User: The target is a CarboxypepD_reg-like domain-containing protein.

Target sequence: MKLYFLNATFIFFLISCVATPDYYEGYIFTKEKKPLPNIKVCEINKNNCTITDNKGFFKMKKTKSSINDLAISYKNKPLDTIKTVWSNHGERISYSFVEGKKDTIFIDL

Starting nanobody, numbered sequentially along the chain: QVQLVETGGGLVQPGGSLKLSCAASGSDFRSYIMGWYRQAPGKQRELVATMSNDGNIYSEDSVKGRFTISRDNAKNTVYLQMNSLKPEDTAVYYCNAEGPYPGGPDYWGQGTQVTVSS

Predicted complex (target, then binder):
């Protein structure tokens, strides 16, 4: 009676087609939960930067080829680095601060 | 290197409007974070608004809702639309360009005078 197994296998074939992230996004706040506006956010090792708006929100197209960590600064003073790729034993298992995540970093000023 | 030239300043009555322009010259204007600053007589220069190369905007609370920063990549130009002008907006307005990497260089224009008076 292999017909039932074949049918179950094809039903399980509903693969979610997850597109590679196209942009970074997220929020930058103080540890006191106040938004940090006008924070410079740069893709590490790329000429690609944006700023946070009045709500501490940023959105920035990523450079093709890879997902990179993000350096944050204010008036050329470095503040922190946002880690965007999380791996387990050298394998990528999740992303942060990419499209659809709406993550928040809290920094200590 | 980036060169910045501001135009569009002048004398205007309270409640009036002006549009400032900042023509940038250089090979990579699109990659720069652009800003408008102002300095009133006897005061320190203050930030008015900034815009990233991909269109993210910050505006100071004192001008939010009245001033709008924008850019035209085809003309290599950044604008400040100023509406509902008040005497307190009287200042020299400067264009600023910040390089697209951490610690990147700042470039400044020469400034354009805006005077709001009856």
């Amino acid at each position: 009676m292999k017909l039932y197994f074949l049918n179950a296998t094809f039903i399980f074939f509903l693969i979610s087609c997850v597109a590679t992230p196209d942009y970074y996004e997220g929020y930058i706040f103080t540890k006191e939960k106040k938004p940090l506006p006008n924070i410079k956010v740069c893709e590490i090792n790329k000429n690609n930067c944006t700023i946070t708006d009045n709500k501490g929100f940023f959105k920035m197209k990523k450079t093709k080829s890879s997902i990179n960590d993000l350096a944050i600064s204010y008036k050329n003073k470095p503040l922190d680095t946002i880690k965007t790729v999380w791996s387990n034993h050298g394998e990528r298992i999740s992303y942060s601060f990419v499209e659809g995540k709406k993550d928040t970093i809290f920094i200590d000023l | 290197q980036v060169q910045l030239v501001e135009t569009g300043g002048g004398l205007v009555q309270p409640g009036g409007s002006l549009k400032l322009s900042c023509a940038a010259s250089g090979s990579d204007f699109r990659s720069y974070i652009m800003g408008w600053y102002r300095q009133a007589p006897g005061k320190q220069r203050e930030l008015v608004a900034t815009m990233s190369n991909d269109g993210n905007i910050y505006s100071e609370d004192s001008v939010k809702g009245r001033f709008t920063i924008s850019r035209d990549n085809a003309k290599n130009t950044v604008y400040l639309q100023m509406n509902s002008l008040k005497p307190e907006d009287t200042a020299v307005y400067y264009c600023n360009a910040e390089g697209p990497y951490p610690g990147g260089p700042d470039y400044w224009g020469q400034g354009t005078q805006v005077t709001v008076s009856s």

The structures and binding outcomes here are all predictions, with no measurements behind them.

What does G103L do in the binder's CDR3?

Advisor: Predicted binding is stronger, and this becomes the current lead. Glycine only grazes target K40 and N76, whereas leucine rests against N76, K77 and P78, plausibly filling space that glycine leaves empty. Nearby, binder P102 gains contact with target A71 and a backbone hydrogen bond to S73, and the binder's G104 backbone bonds to target N76.

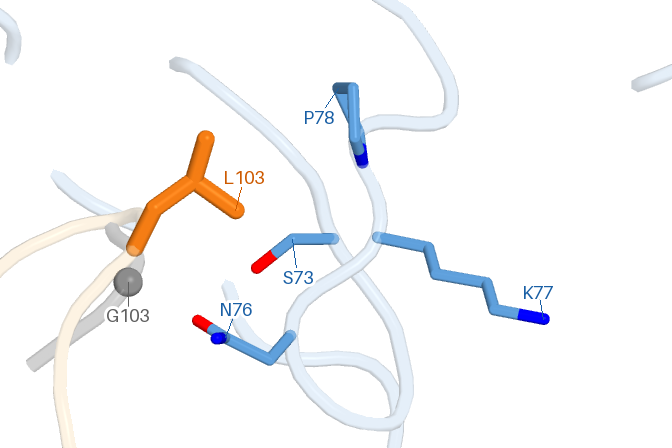
G103L is shown with the old residue in gray, the new in orange, and target S73, N76, K77 and P78 in blue. Each close-up shows one of several predicted models, with close polar atoms joined by dashes; the text goes by what most predictions agree on, which may be fewer bonds.

User: What about I33L in CDR1, with P100L and P102W in CDR3?

Advisor: That ranks far worse than the current lead. L33 keeps target K40 but loses I51, and L100 trades target N47 for C49. W102 reaches target I72 and P78 but gives up C42 and the S73 hydrogen bond. Removing both prolines may loosen the loop, though no single change can be blamed.

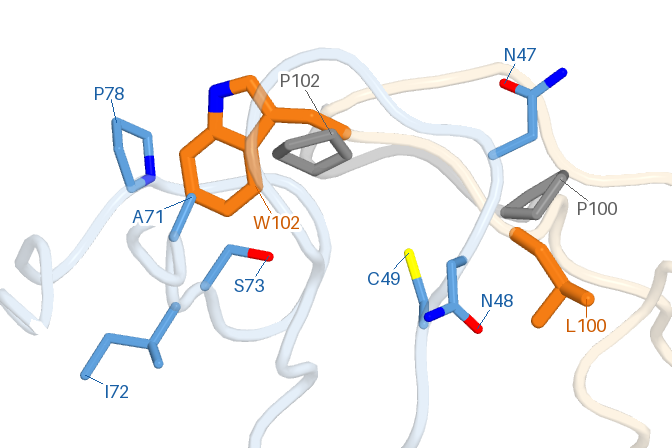
P102W and P100L appear with target N47, C49, A71, I72, S73 and P78.

User: How does I57V in CDR2 fare with G99Q and P102G?

Advisor: Predicted affinity is much lower, and no reliable binding arrangement emerges. In the current lead, the G99 backbone bonds to target K40, P102 sits against target C42 and A71, and I57 is peripheral. Altering glycine and proline could reshape CDR3, but there are no dependable new contacts to confirm that.

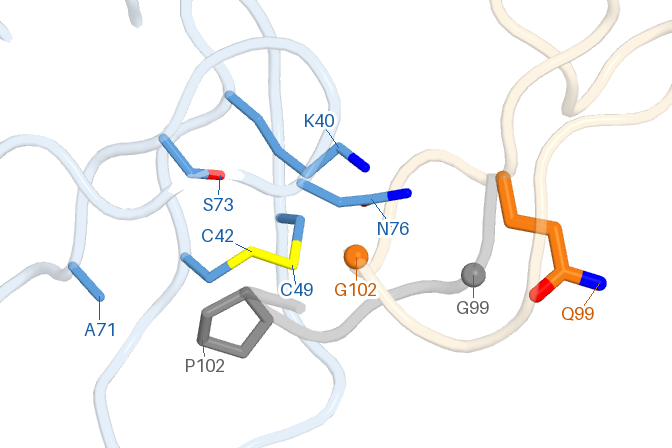
P102G and G99Q are shown near target K40, C42, A71 and S73.

User: And P102S alone?

Advisor: It is expected to reduce affinity. Serine retains target C42 and the backbone bond to S73 but loses A71, while binder L103 slips off target K77. The proline ring probably supplies both a nonpolar surface and a useful bend.

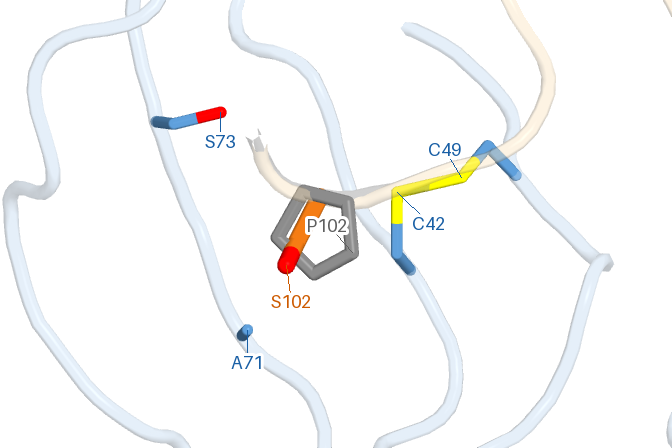
P102S is drawn beside target C42, C49, A71 and S73.

User: What happens with Y58H in CDR2?

Advisor: The design ranks worse. Tyrosine lies against target P37, N38 and N54. Histidine stays on P37 and N38 and hydrogen-bonds to N54, while binder Y101 picks up target N47. These additions apparently do not make up for a smaller, more polar ring.

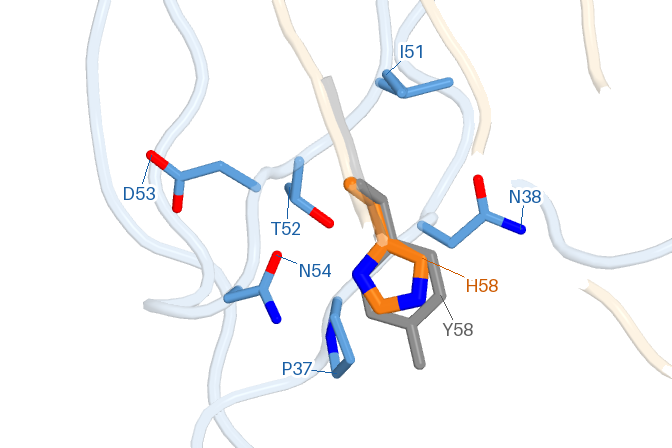
Y58H is shown with target P37, N38 and N54.

User: Suppose the binder takes D54N, Y58R and L103M together?

Advisor: This step is computed to be highly unfavorable, and the nanobody cannot be placed with confidence. The replaced residues provide D54's hydrogen bond to target T50, Y58's ring against target P37, and L103's contact with target N76 through P78. Which change matters most is unresolved.

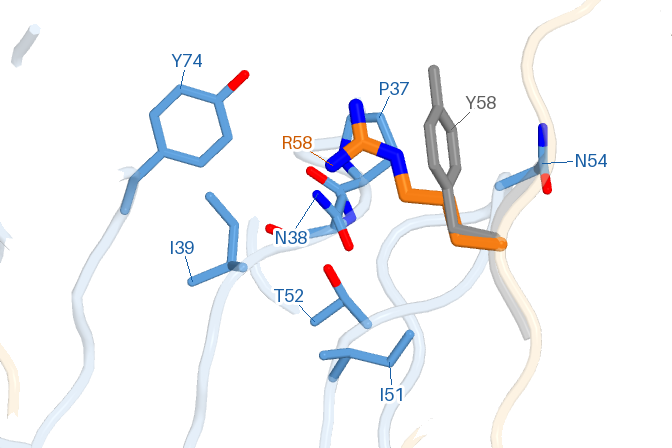
Y58R, laid onto the earlier design's pose, appears near target P37, N38 and N54.

User: What of D54V, L103K and G104N?

Advisor: Predicted binding is far weaker, again without a trustworthy placement. Valine cannot reproduce aspartate's side-chain bond to target T50, lysine would bring positive charge near target K77, and asparagine might disturb the backbone bond to target N76. These remain chemical guesses.

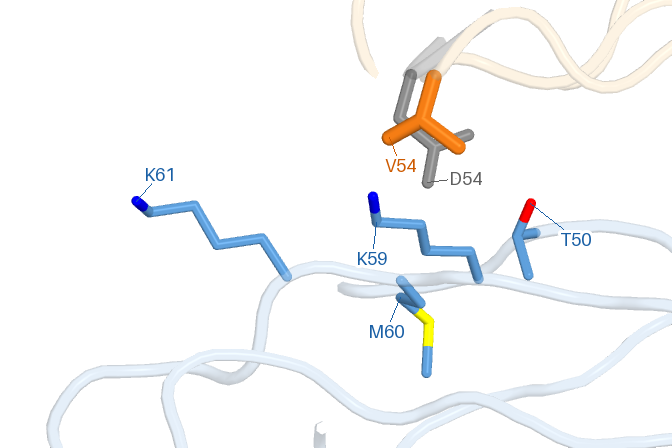
D54V is shown with target T50, K59, M60 and K61.

User: How about E98D, Y101T and L103V, all in CDR3?

Advisor: Predicted affinity is higher, so all three carry forward into the current lead. E98 has only marginal contact with target K40 in the previous lead, while the shorter D98 forms a salt bridge with it. T101 preserves the backbone bond to K40, and V103 keeps target N76 while releasing K77 and P78.

Elsewhere, binder I33 adds target C49 and T50, and binder D54 switches its hydrogen bond from target T50 to the K61 backbone. Better charge pairing is a plausible cause, but this step does not isolate it.

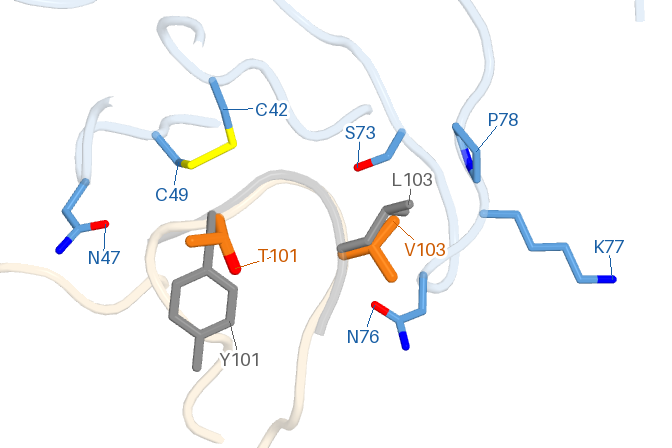
L103V and Y101T appear with target N47, S73, N76, K77 and P78.

User: From there, what do I33V, P102D and V103I do?

Advisor: They rank far worse. I103 reaches target K77 and P78, and D102 hydrogen-bonds to target K40 and S73. However, V33 loses K40, as does the binder's G99 backbone, and binder N56 loses its bonds to target T50 and K59. The local gains seem to come at the expense of the wider fit.

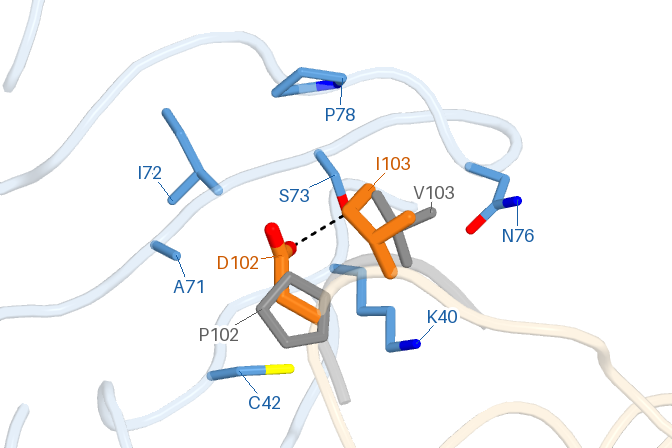
P102D and V103I are drawn among target K40, C42, A71, S73, N76 and P78.

User: What does P102T do by itself?

Advisor: Predicted binding is weaker. Threonine holds target A71 and the S73 backbone bond but loses C42. Since serine loses A71 instead, proline's advantage may lie in spanning both with a compact, rigid ring.

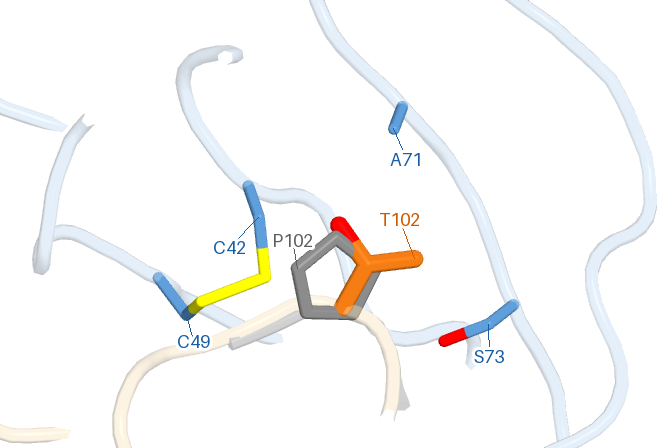
P102T is shown beside target C42, C49, A71 and S73.

User: And Y58Q?

Advisor: It is expected to reduce affinity sharply. Glutamine leaves target P37, N38 and N54, merely brushing T50, I51, D53 and F57. The nanobody shifts, breaking the bonds from binder T50 to target N38 and from binder S52 to target T50. This suggests that the tyrosine ring helps position CDR2.

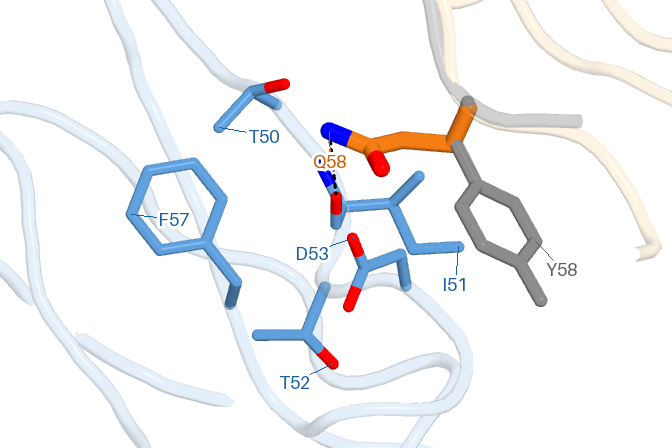
Y58Q appears with target T50, I51, D53 and F57, with the old binder laid onto the new pose.

User: What about I33V on its own?

Advisor: That is computed to be unfavorable. Isoleucine spans target K40, C49, T50 and I51, whereas valine retains only I51. Being a carbon smaller, it probably lacks the reach to cover this strand surface.

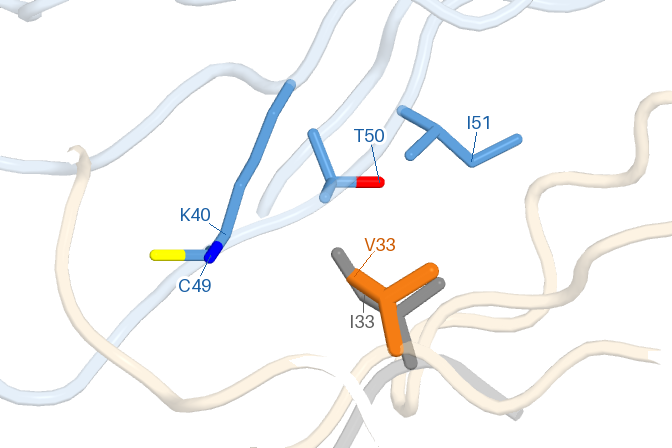
I33V is drawn with target K40, C49, T50 and I51.

User: How does Y58W compare with the current lead?

Advisor: It ranks far worse. Tryptophan keeps target P37, N38 and N54 and even adds a hydrogen bond to N54, although binder N56 loses its bond to the target K59 backbone. The larger ring may strain the neighboring fit, but the contacts do not explain so large a drop.

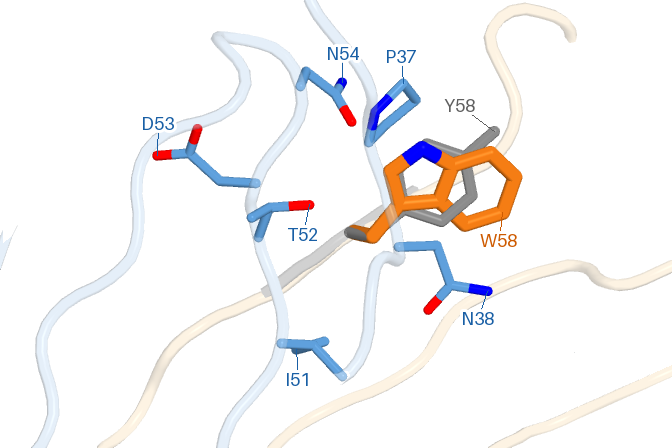
Y58W is shown beside target P37, N38 and N54.

User: What follows from Y58T, D98E and V103T?

Advisor: Predicted affinity is much lower. T58 bonds to the backbone of target N38 and T52 but loses N54, and T103 scarcely reaches target N76. Binder D54 also loses target K61, while E98 keeps the K40 salt bridge. Poorer packing at 58 and 103 is a possible cause, though the effects cannot be separated.

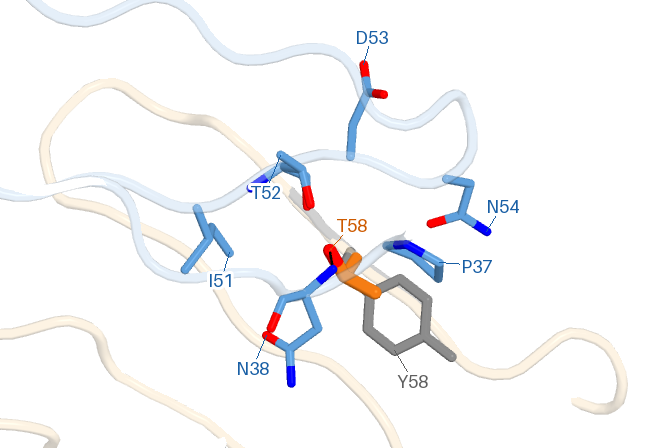
Y58T appears near target P37, N38, T52 and N54.

User: And if the change is Y58L?

Advisor: Predicted binding is far weaker. Leucine abandons tyrosine's patch and settles against target F57. As with glutamine, the nanobody moves, binder T50 and S52 lose their hydrogen bonds, and binder I33 loses target I51. Hydrophobicity alone seems insufficient here.

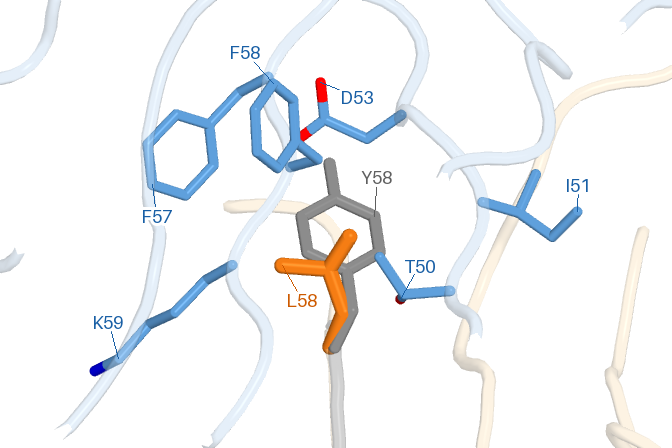
Y58L is shown with target I51, D53 and F57, with the old binder overlaid on the new pose.

User: What about Y58V, S59V and G104R?

Advisor: The combination is computed to be very unfavorable. V58 moves to target I51 and D53, although V59 preserves the backbone bond to target N54. R104 loses glycine's bond to target N76, V103 lets go of N76 too, and binder N56 no longer bonds to target T50 or K59. Both CDR2 and CDR3 are disturbed, so the cost may be shared.

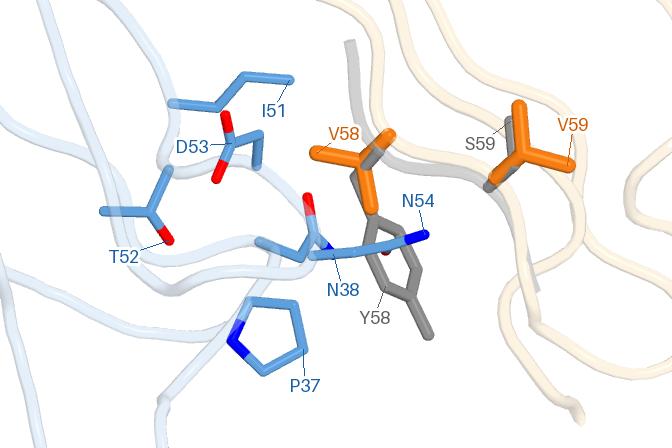
Y58V and S59V are drawn with target P37, N38, I51, D53 and N54.

User: How do binder changes T50V, M51F and I57V fare in CDR2?

Advisor: Together they rank worse. V50 contacts target I51 but lacks the hydroxyl with which threonine can bond to target N38. F51 makes no lasting contact, where methionine makes little, and position 57 stays peripheral. The missing bond is a likely contributor, though F51 could also affect the nanobody's own packing.

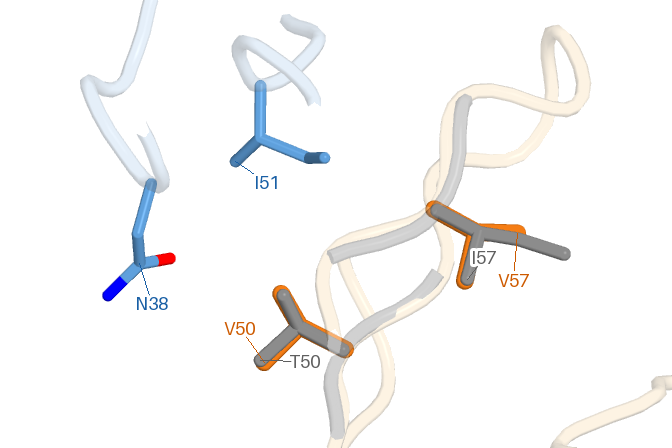
T50V and I57V appear beside target N38 and I51.

User: What if the binder has T50Y, S59N and V103Q?

Advisor: That step is expected to reduce affinity greatly. Y50 exchanges the target N38 bond for contact with I51, N59 loses the backbone bond to target N54, and Q103 only skims target N76. Binder N56 also loses target K59. The larger side chains may fit this surface poorly.

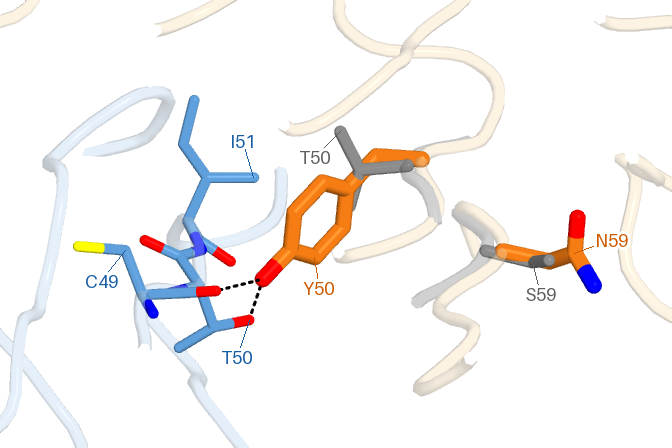
T50Y and S59N are shown with target C49, T50 and I51, with the old binder laid onto the new pose.

User: And T50Q, S59Q and G104L in the binder?

Advisor: Predicted affinity is far lower. Q59 retains its backbone bond to target N54, but Q50 and L104 lose the bonds to target N38 and N76, respectively. Binder N56 gives up its bonds to target T50 and K59 and turns to the F57 backbone. Extra bulk may displace the loops, with no individual cause established.

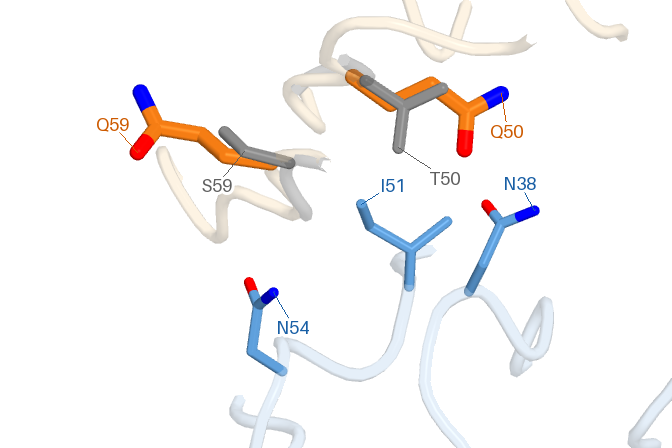
T50Q and S59Q are drawn near target N38, I51 and N54.

User: Which design is best overall?

Advisor: The one carrying E98D, Y101T and G103V relative to the start, with position 103 reached by way of leucine. Its predicted binding is far stronger than the starting nanobody's, and its interface is modelled with confidence.

Final sequence: QVQLVETGGGLVQPGGSLKLSCAASGSDFRSYIMGWYRQAPGKQRELVATMSNDGNIYSEDSVKGRFTISRDNAKNTVYLQMNSLKPEDTAVYYCNADGPTPVGPDYWGQGTQVTVSS

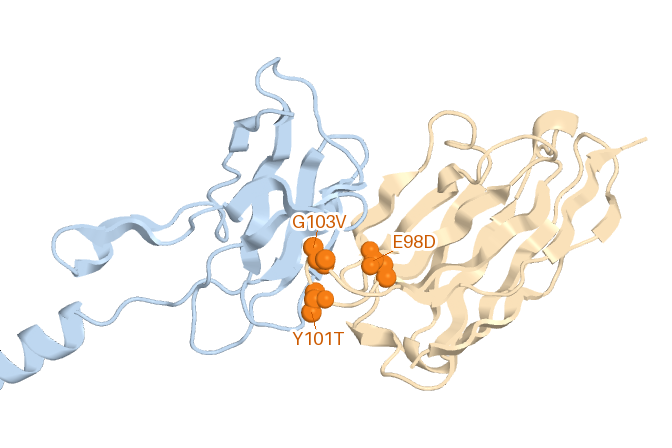
The whole final complex shows the target in pale blue, the binder in pale orange, and side chains that differ from the start as orange spheres.

User: What does this target want from a binder?

Advisor: The predictions favor three residues most clearly, each supported by single changes. Tyrosine at binder 58 covers target P37, N38 and N54; histidine ranks worse, and glutamine, leucine and tryptophan far worse. Isoleucine at 33 spans target K40 and C49 through I51 better than valine. Proline at 102 bridges target C42 and A71, which serine and threonine do not.

At binder 103, a nonpolar side chain against target N76 looks useful: leucine outranks glycine, and valine serves in the best design. That design also meets target K40 with an acidic D98 and the backbones of G99 and T101.

Combined changes suggest, less firmly, keeping small polar residues in CDR2, where binder T50 bonds to target N38, S52 and N56 to target T50, D54 to target K61, and the S59 backbone to target N54. They likewise suggest keeping binder G104 for its backbone bond to target N76.

The predictions argue against replacing Y58 or P102 and against shortening I33, and more tentatively against adding bulk at binder 50 or 104. Above all, they favor preserving the fit across the loops over gaining a local contact that disrupts it.